Q: The target is a DUF503 domain-containing protein from Calditrichota.

Target sequence: MKMTVGLLAIEIIIPQSGSLKDKRMVINHIKDRLQGKFNVSVAEVGYQEKWQRAQVAIAQVSADRNYVEKTLHKIFRLSDDEHQFEIITYEFEYI

Starting minibinder: SQEALEKYMGKKALALIIFAKQKGISREVVRELVDVISENPDISIEELFRRAIIYNAEFKKARQ

A: All structures and binding effects described here are computed predictions, not measurements.

Q: Binder Arg31 rests on target Ile95, hydrogen-bonds to the Met3 and Ile95 backbones, and sits near the like-charged Lys2. Does Arg31→Gln give a better, worse or equivalent predicted binder?

A: A worse one. Gln31 keeps the Ile95 contact but neither hydrogen bond, a loss that probably outweighs any relief from charge repulsion.

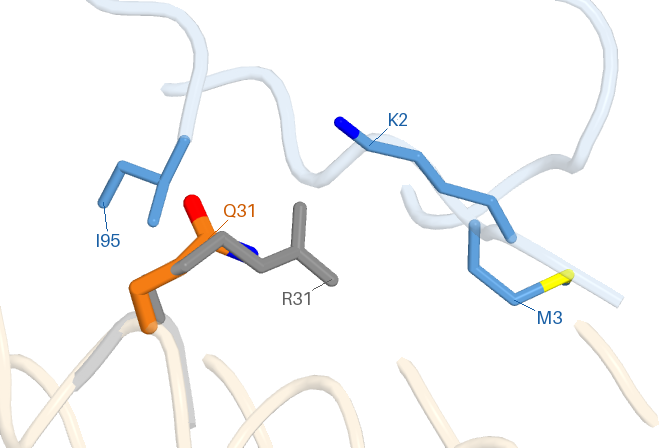
Arg31→Gln beside target Lys2, Met3 and Ile95, with the old side chain gray, the new one orange and target residues blue. The close-ups each come from a single predicted structure, whose polar contacts are dashed; only those that persist from model to model count as bonds in the text.

Q: Ser38, in the binder's second helix, lies against target Met3. After Ser38→Ala, is the binder expected to attach better?

A: Yes, and this becomes the running best. Ala38 still meets Met3, whose greasy side chain may prefer a methyl to a hydroxyl.

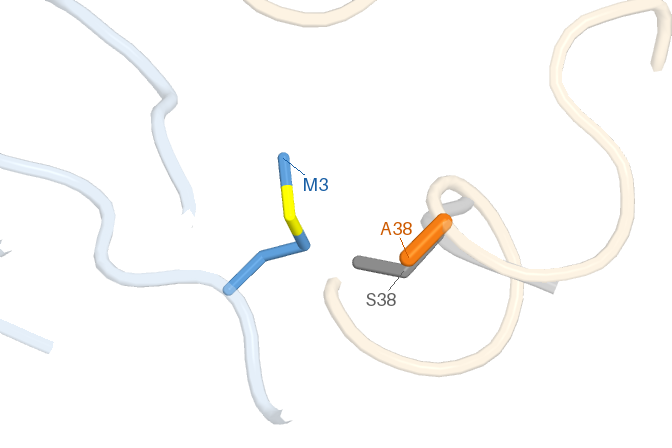
Ser38→Ala beside target Met3.

Q: In the binder's first helix, Lys7 hydrogen-bonds to the backbone of target Gln35, and Leu14 covers target Ser41, Val42 and Ala59. Is Lys7→Leu with Leu14→Ala a predicted improvement or regression?

A: A large regression, with no reliable binding pose. Shrinking Leu14 plausibly leaves a hollow over the target's strands, though either mutation could be responsible.

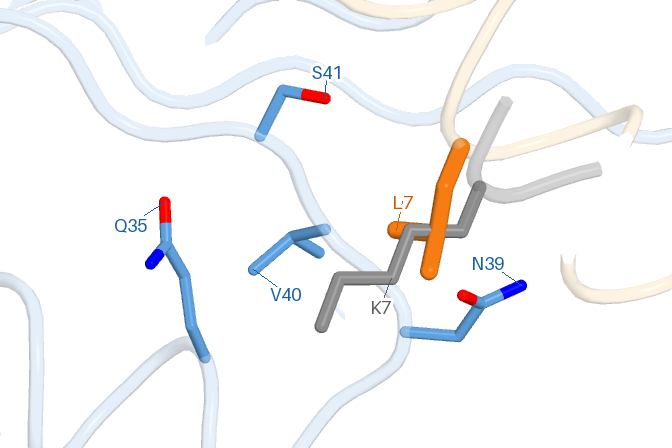
Lys7→Leu near target Gln35, Asn39, Val40 and Ser41.

Q: Binder Met9 contacts target Val61, and binder Val34 contacts target Val5. How do the predictions rate Met9→Asp with Val34→Thr?

A: Far worse, and the binder cannot be placed with confidence. Both mutations set polar groups against valines, a likely mismatch, but their effects are not separated.

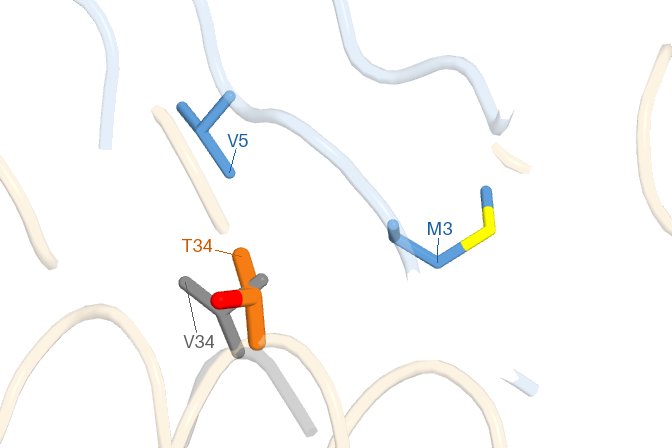
Val34→Thr near target Met3 and Val5.

Q: Lys21, in the binder's first helix, has no lasting target contact. Should the binder attach better after Lys21→Tyr?

A: No, it is predicted to attach less well. Tyr21 only grazes target Leu7, Ala9 and Gln55. Binder Arg27 gains contact with target Ile95, but binder Lys7 and Arg27 lose their hydrogen bonds to the target backbone. The ring may unsettle the fit.

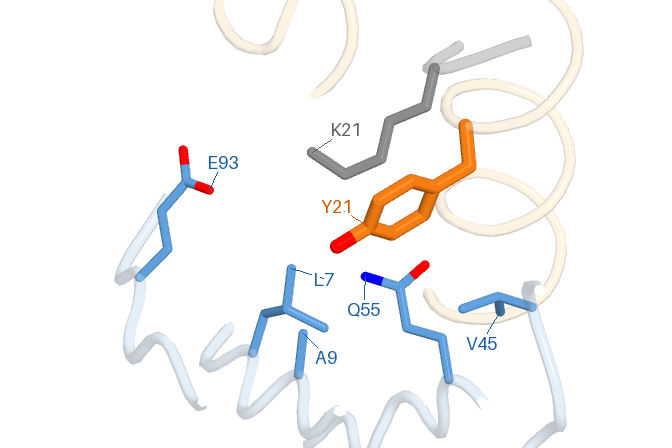
Lys21→Tyr near target Leu7, Ala9 and Gln55.

Q: Returning to binder Lys7 and its bond to target Gln35, is Lys7→Ser a modelled gain or loss against the running best?

A: A loss. Ser7 just brushes target Asn39 and Ser41, and seems too short to reach Gln35.

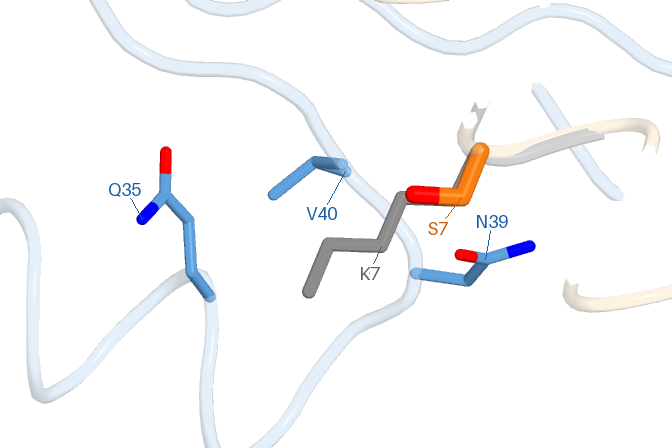
Lys7→Ser near target Gln35, Asn39 and Val40.

Q: Glu6, in the binder's first helix, leans on target Val61 and Ser62 and hydrogen-bonds to the serine. Is Glu6→Leu computed to be better, worse or equivalent?

A: Much worse. Leu6 contacts target Met3 instead. Its side chain cannot hydrogen-bond, and the new nonpolar contact apparently does not compensate.

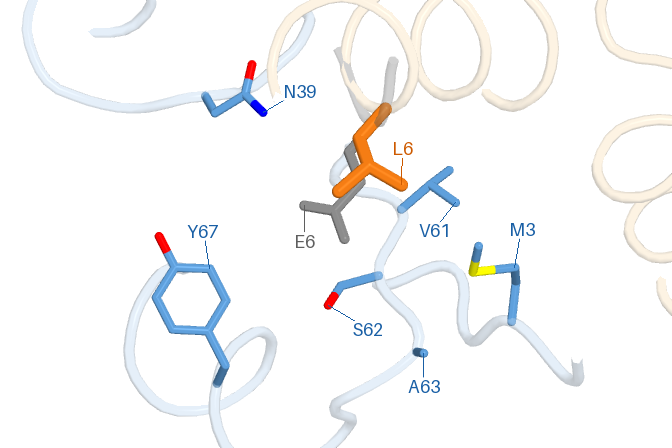
Glu6→Leu near target Met3, Val61 and Ser62.

Q: Binder Glu3 makes a backbone hydrogen bond with target Asn39, while binder Leu14 sits on the target's strands. Does predicted attachment improve with Glu3→Leu and Leu14→Ala?

A: No, it falls sharply, and no dependable pose emerges. Both pairs containing Leu14→Ala behave alike, which casts suspicion on that mutation without isolating it.

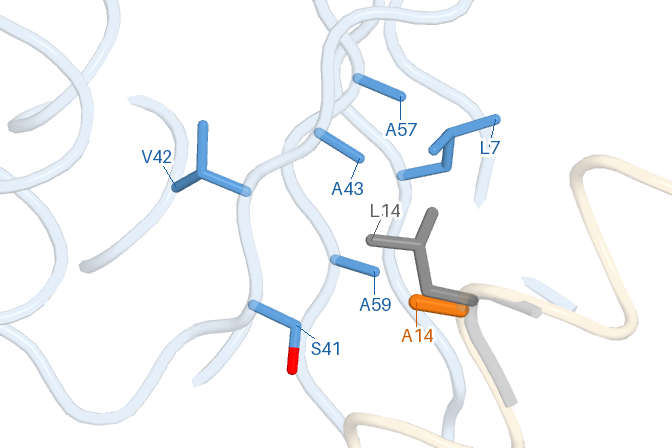
Leu14→Ala near target Ser41, Val42 and Ala59.

Q: With binder Lys21 lacking a steady partner, is Lys21→Val a predicted improvement or regression?

A: A large regression. Val21 has no steady partner either, so contacts do not explain it. Valine's poor fit in helices might contribute.

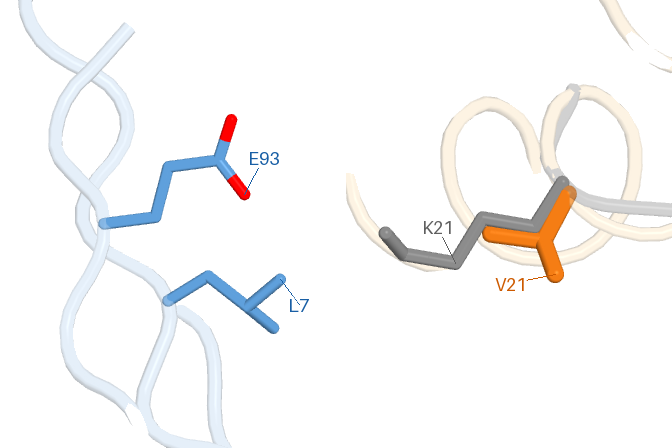
Lys21→Val near target Leu7 and Glu93.

Q: Take Leu14→Tyr alone, where the binder meets target Ser41, Val42 and Ala59. Is the modelled binder better, worse or equivalent?

A: Far worse, with no convincing pose. Tyrosine is probably too bulky, and perhaps too polar, for the space leucine fills.

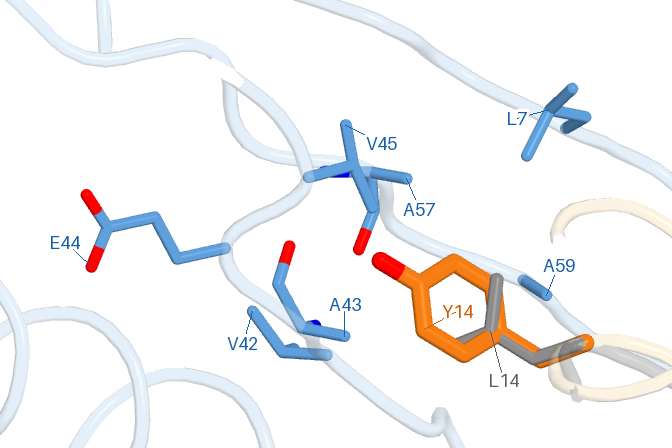
Leu14→Tyr, laid onto the earlier design's pose, near target Val42, Ala43, Ala57 and Ala59.

Q: Lys11, in the binder's first helix, has a backbone hydrogen bond with target Ser41. Is tighter attachment expected after Lys11→Gln?

A: Yes, and Gln11 joins Ala38 in the running best. The Ser41 bond persists. Binder Arg27 gains contact with target Ile95, while binder Arg27 and Arg31 lose bonds to target Tyr94 and Met3, respectively. These shifts do not clearly explain the gain.

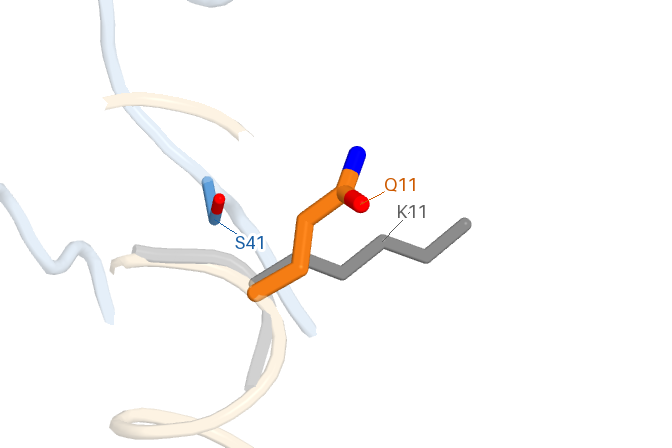
Lys11→Gln beside target Ser41.

Q: Binder Glu6 engages target Val61 and Ser62, and binder Lys7 now only skims target Gln35, Asn39, Val40 and Ser41. Is Glu6→Lys with Lys7→Asn a computed advance or setback?

A: A large setback. Asn7 hydrogen-bonds to target Asn39 and the binder's arginines regain their lost bonds, but Lys6 makes only glancing contacts. Binder Glu3 also loses its Asn39 bond, and binder Met9 leaves Val61. The charge reversal may be to blame, though it is not tried alone.

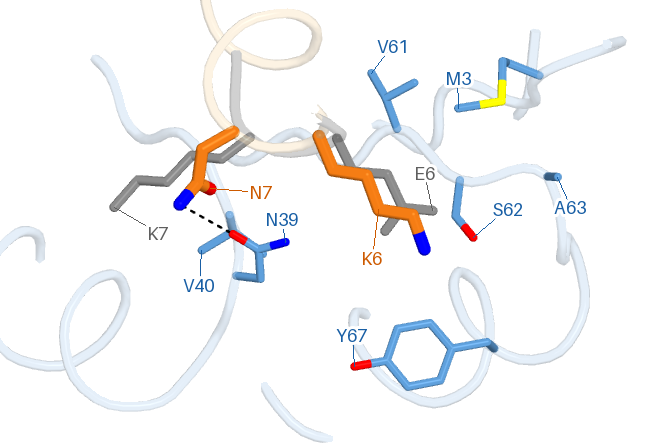
Glu6→Lys and Lys7→Asn near target Asn39, Val61 and Ser62.

Q: Binder Ala38 nestles against target Met3. How does Ala38→Met fare in the predictions?

A: Far worse, leaving the pose uncertain. Since alanine beats both serine and methionine, the site seems to favor something nonpolar but small.

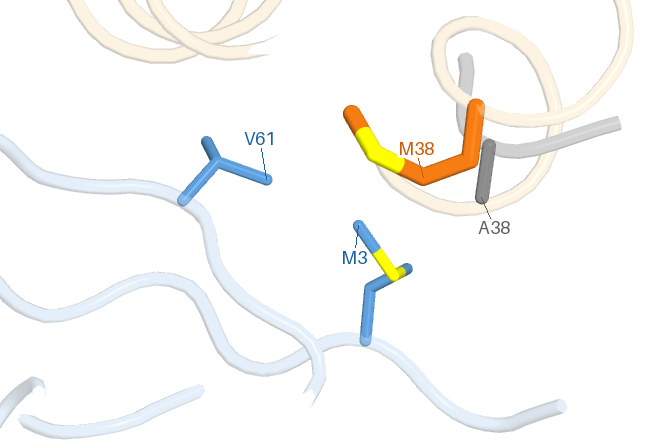
Ala38→Met near target Met3 and Val61.

Q: Binder Glu3 touches target Asn39 and shares a backbone hydrogen bond with it, and binder Gln11 has one with target Ser41. Is attachment predicted to improve after Glu3→Tyr and Gln11→Tyr?

A: No, it drops greatly. Those contacts all survive, and binder Lys7 and Arg31 even add hydrogen bonds with target Ser41 and Met3, respectively. The contacts leave this outcome unexplained.

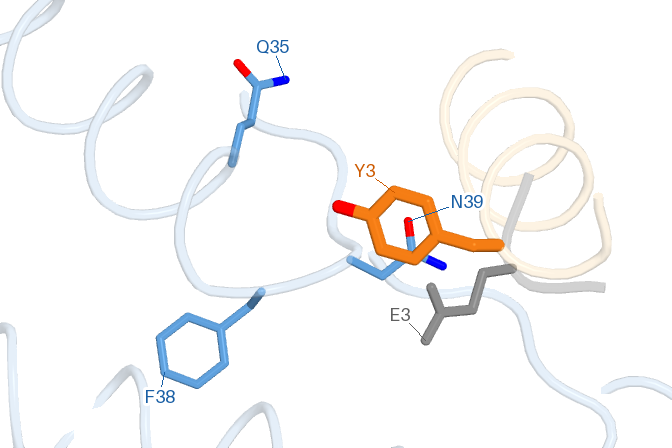
Glu3→Tyr near target Gln35, Phe38 and Asn39.

Q: Met9, in the binder's first helix, now lies against target Met3 and Val61. Is Met9→Gln a modelled improvement or regression?

A: A large regression. Gln9 keeps only Val61, which binder Glu6 stops touching, and the arginine contacts shift again. A polar amide probably suits this greasy patch less than methionine does.

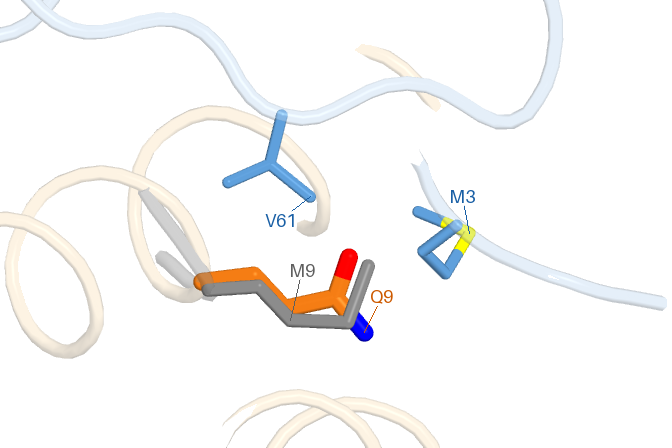
Met9→Gln near target Met3 and Val61.

Q: Ala13, in the binder's first helix, touches target Val5, while Phe49, in its third, has no stable target contact. Does Ala13→Ile with Phe49→Lys give a better, worse or equivalent predicted binder?

A: A better one, so both enter the running best. Ile13 stays on Val5, and Lys49 has no stable contact. Binder Glu6 trades target Ser62 for Met3 and a hydrogen bond to Asn39. Binder Lys7 gains a backbone bond with target Ser41, and binder Glu3 loses its own with Asn39. Isoleucine may fill the space by Val5 better, but the credit cannot be divided.

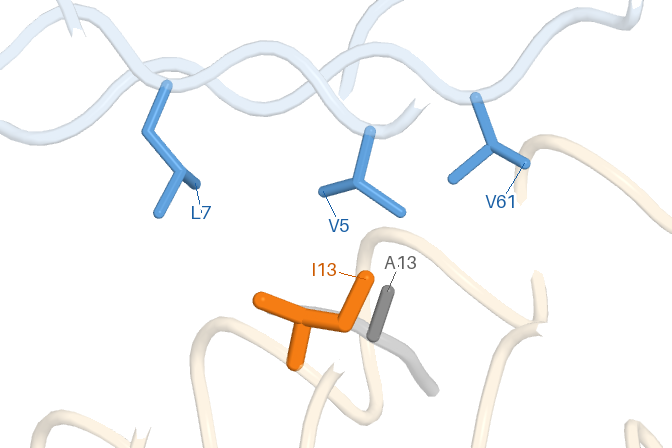
Ala13→Ile near target Val5, Leu7 and Val61.

Q: Binder Lys7 has that Ser41 bond, and binder Leu14 now spans target Ser41, Val42, Ala43, Ala57 and Ala59. Is better attachment expected from Lys7→Ile with Leu14→His?

A: No, it is predicted to be far poorer, with no trustworthy pose. Polar histidine likely suits this mostly nonpolar patch badly, although losing Lys7 may also matter.

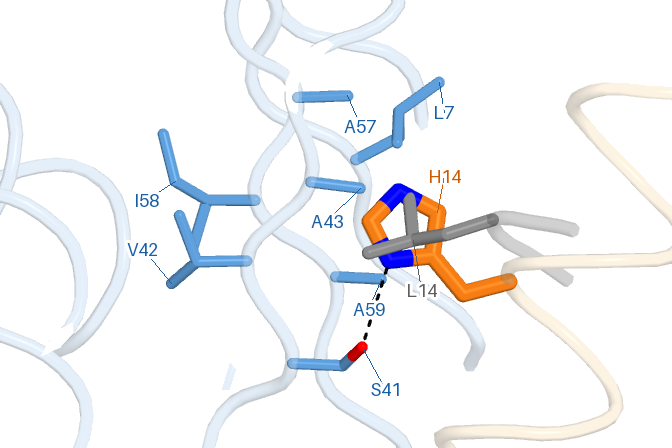
Leu14→His near target Ser41, Val42, Ala43, Ala57 and Ala59.

Q: Which design is best overall?

A: The one carrying Lys11→Gln, Ala13→Ile, Ser38→Ala and Phe49→Lys. It is predicted to bind far better than the start, with a confidently modelled interface.

Final sequence: SQEALEKYMGQKILALIIFAKQKGISREVVRELVDVIAENPDISIEELKRRAIIYNAEFKKARQ

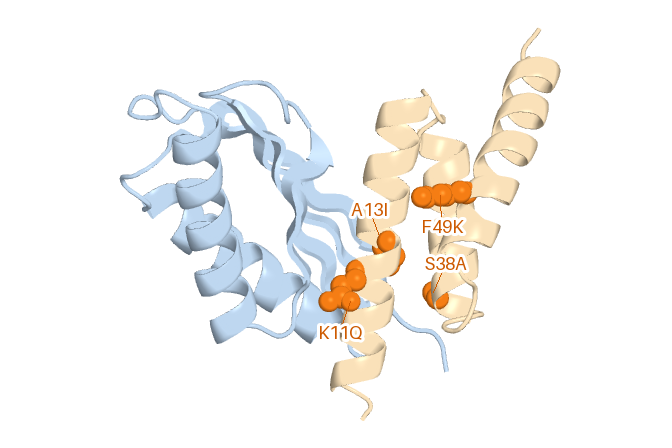
The final complex, with the target pale blue, the binder pale orange and side chains that differ from the start as orange spheres.

Q: What does this target want from a binder?

A: The predictions favor nonpolar side chains from two helices covering the target's strands. Binder Leu14 sits over target Val42, Ala43, Ala57 and Ala59, binder Met9 on target Val61, and binder Ile13 and Val34 on target Val5. Binder Ile17 and Ile18, never varied, cover target Val45.

Around that patch they favor long polar side chains. In the final model, binder Glu6 and Lys21 hydrogen-bond to target Asn39 and Gln55, respectively, and binder Arg27 and Arg31 form salt bridges with target Glu93. Lysine is preferred at binder position 7, glutamine at 11 and a small alanine at 38.

They disfavor replacing binder Leu14, making position 9 polar, adding bulk at 38, or giving up the charged residues at 6, 7, 21 and 31.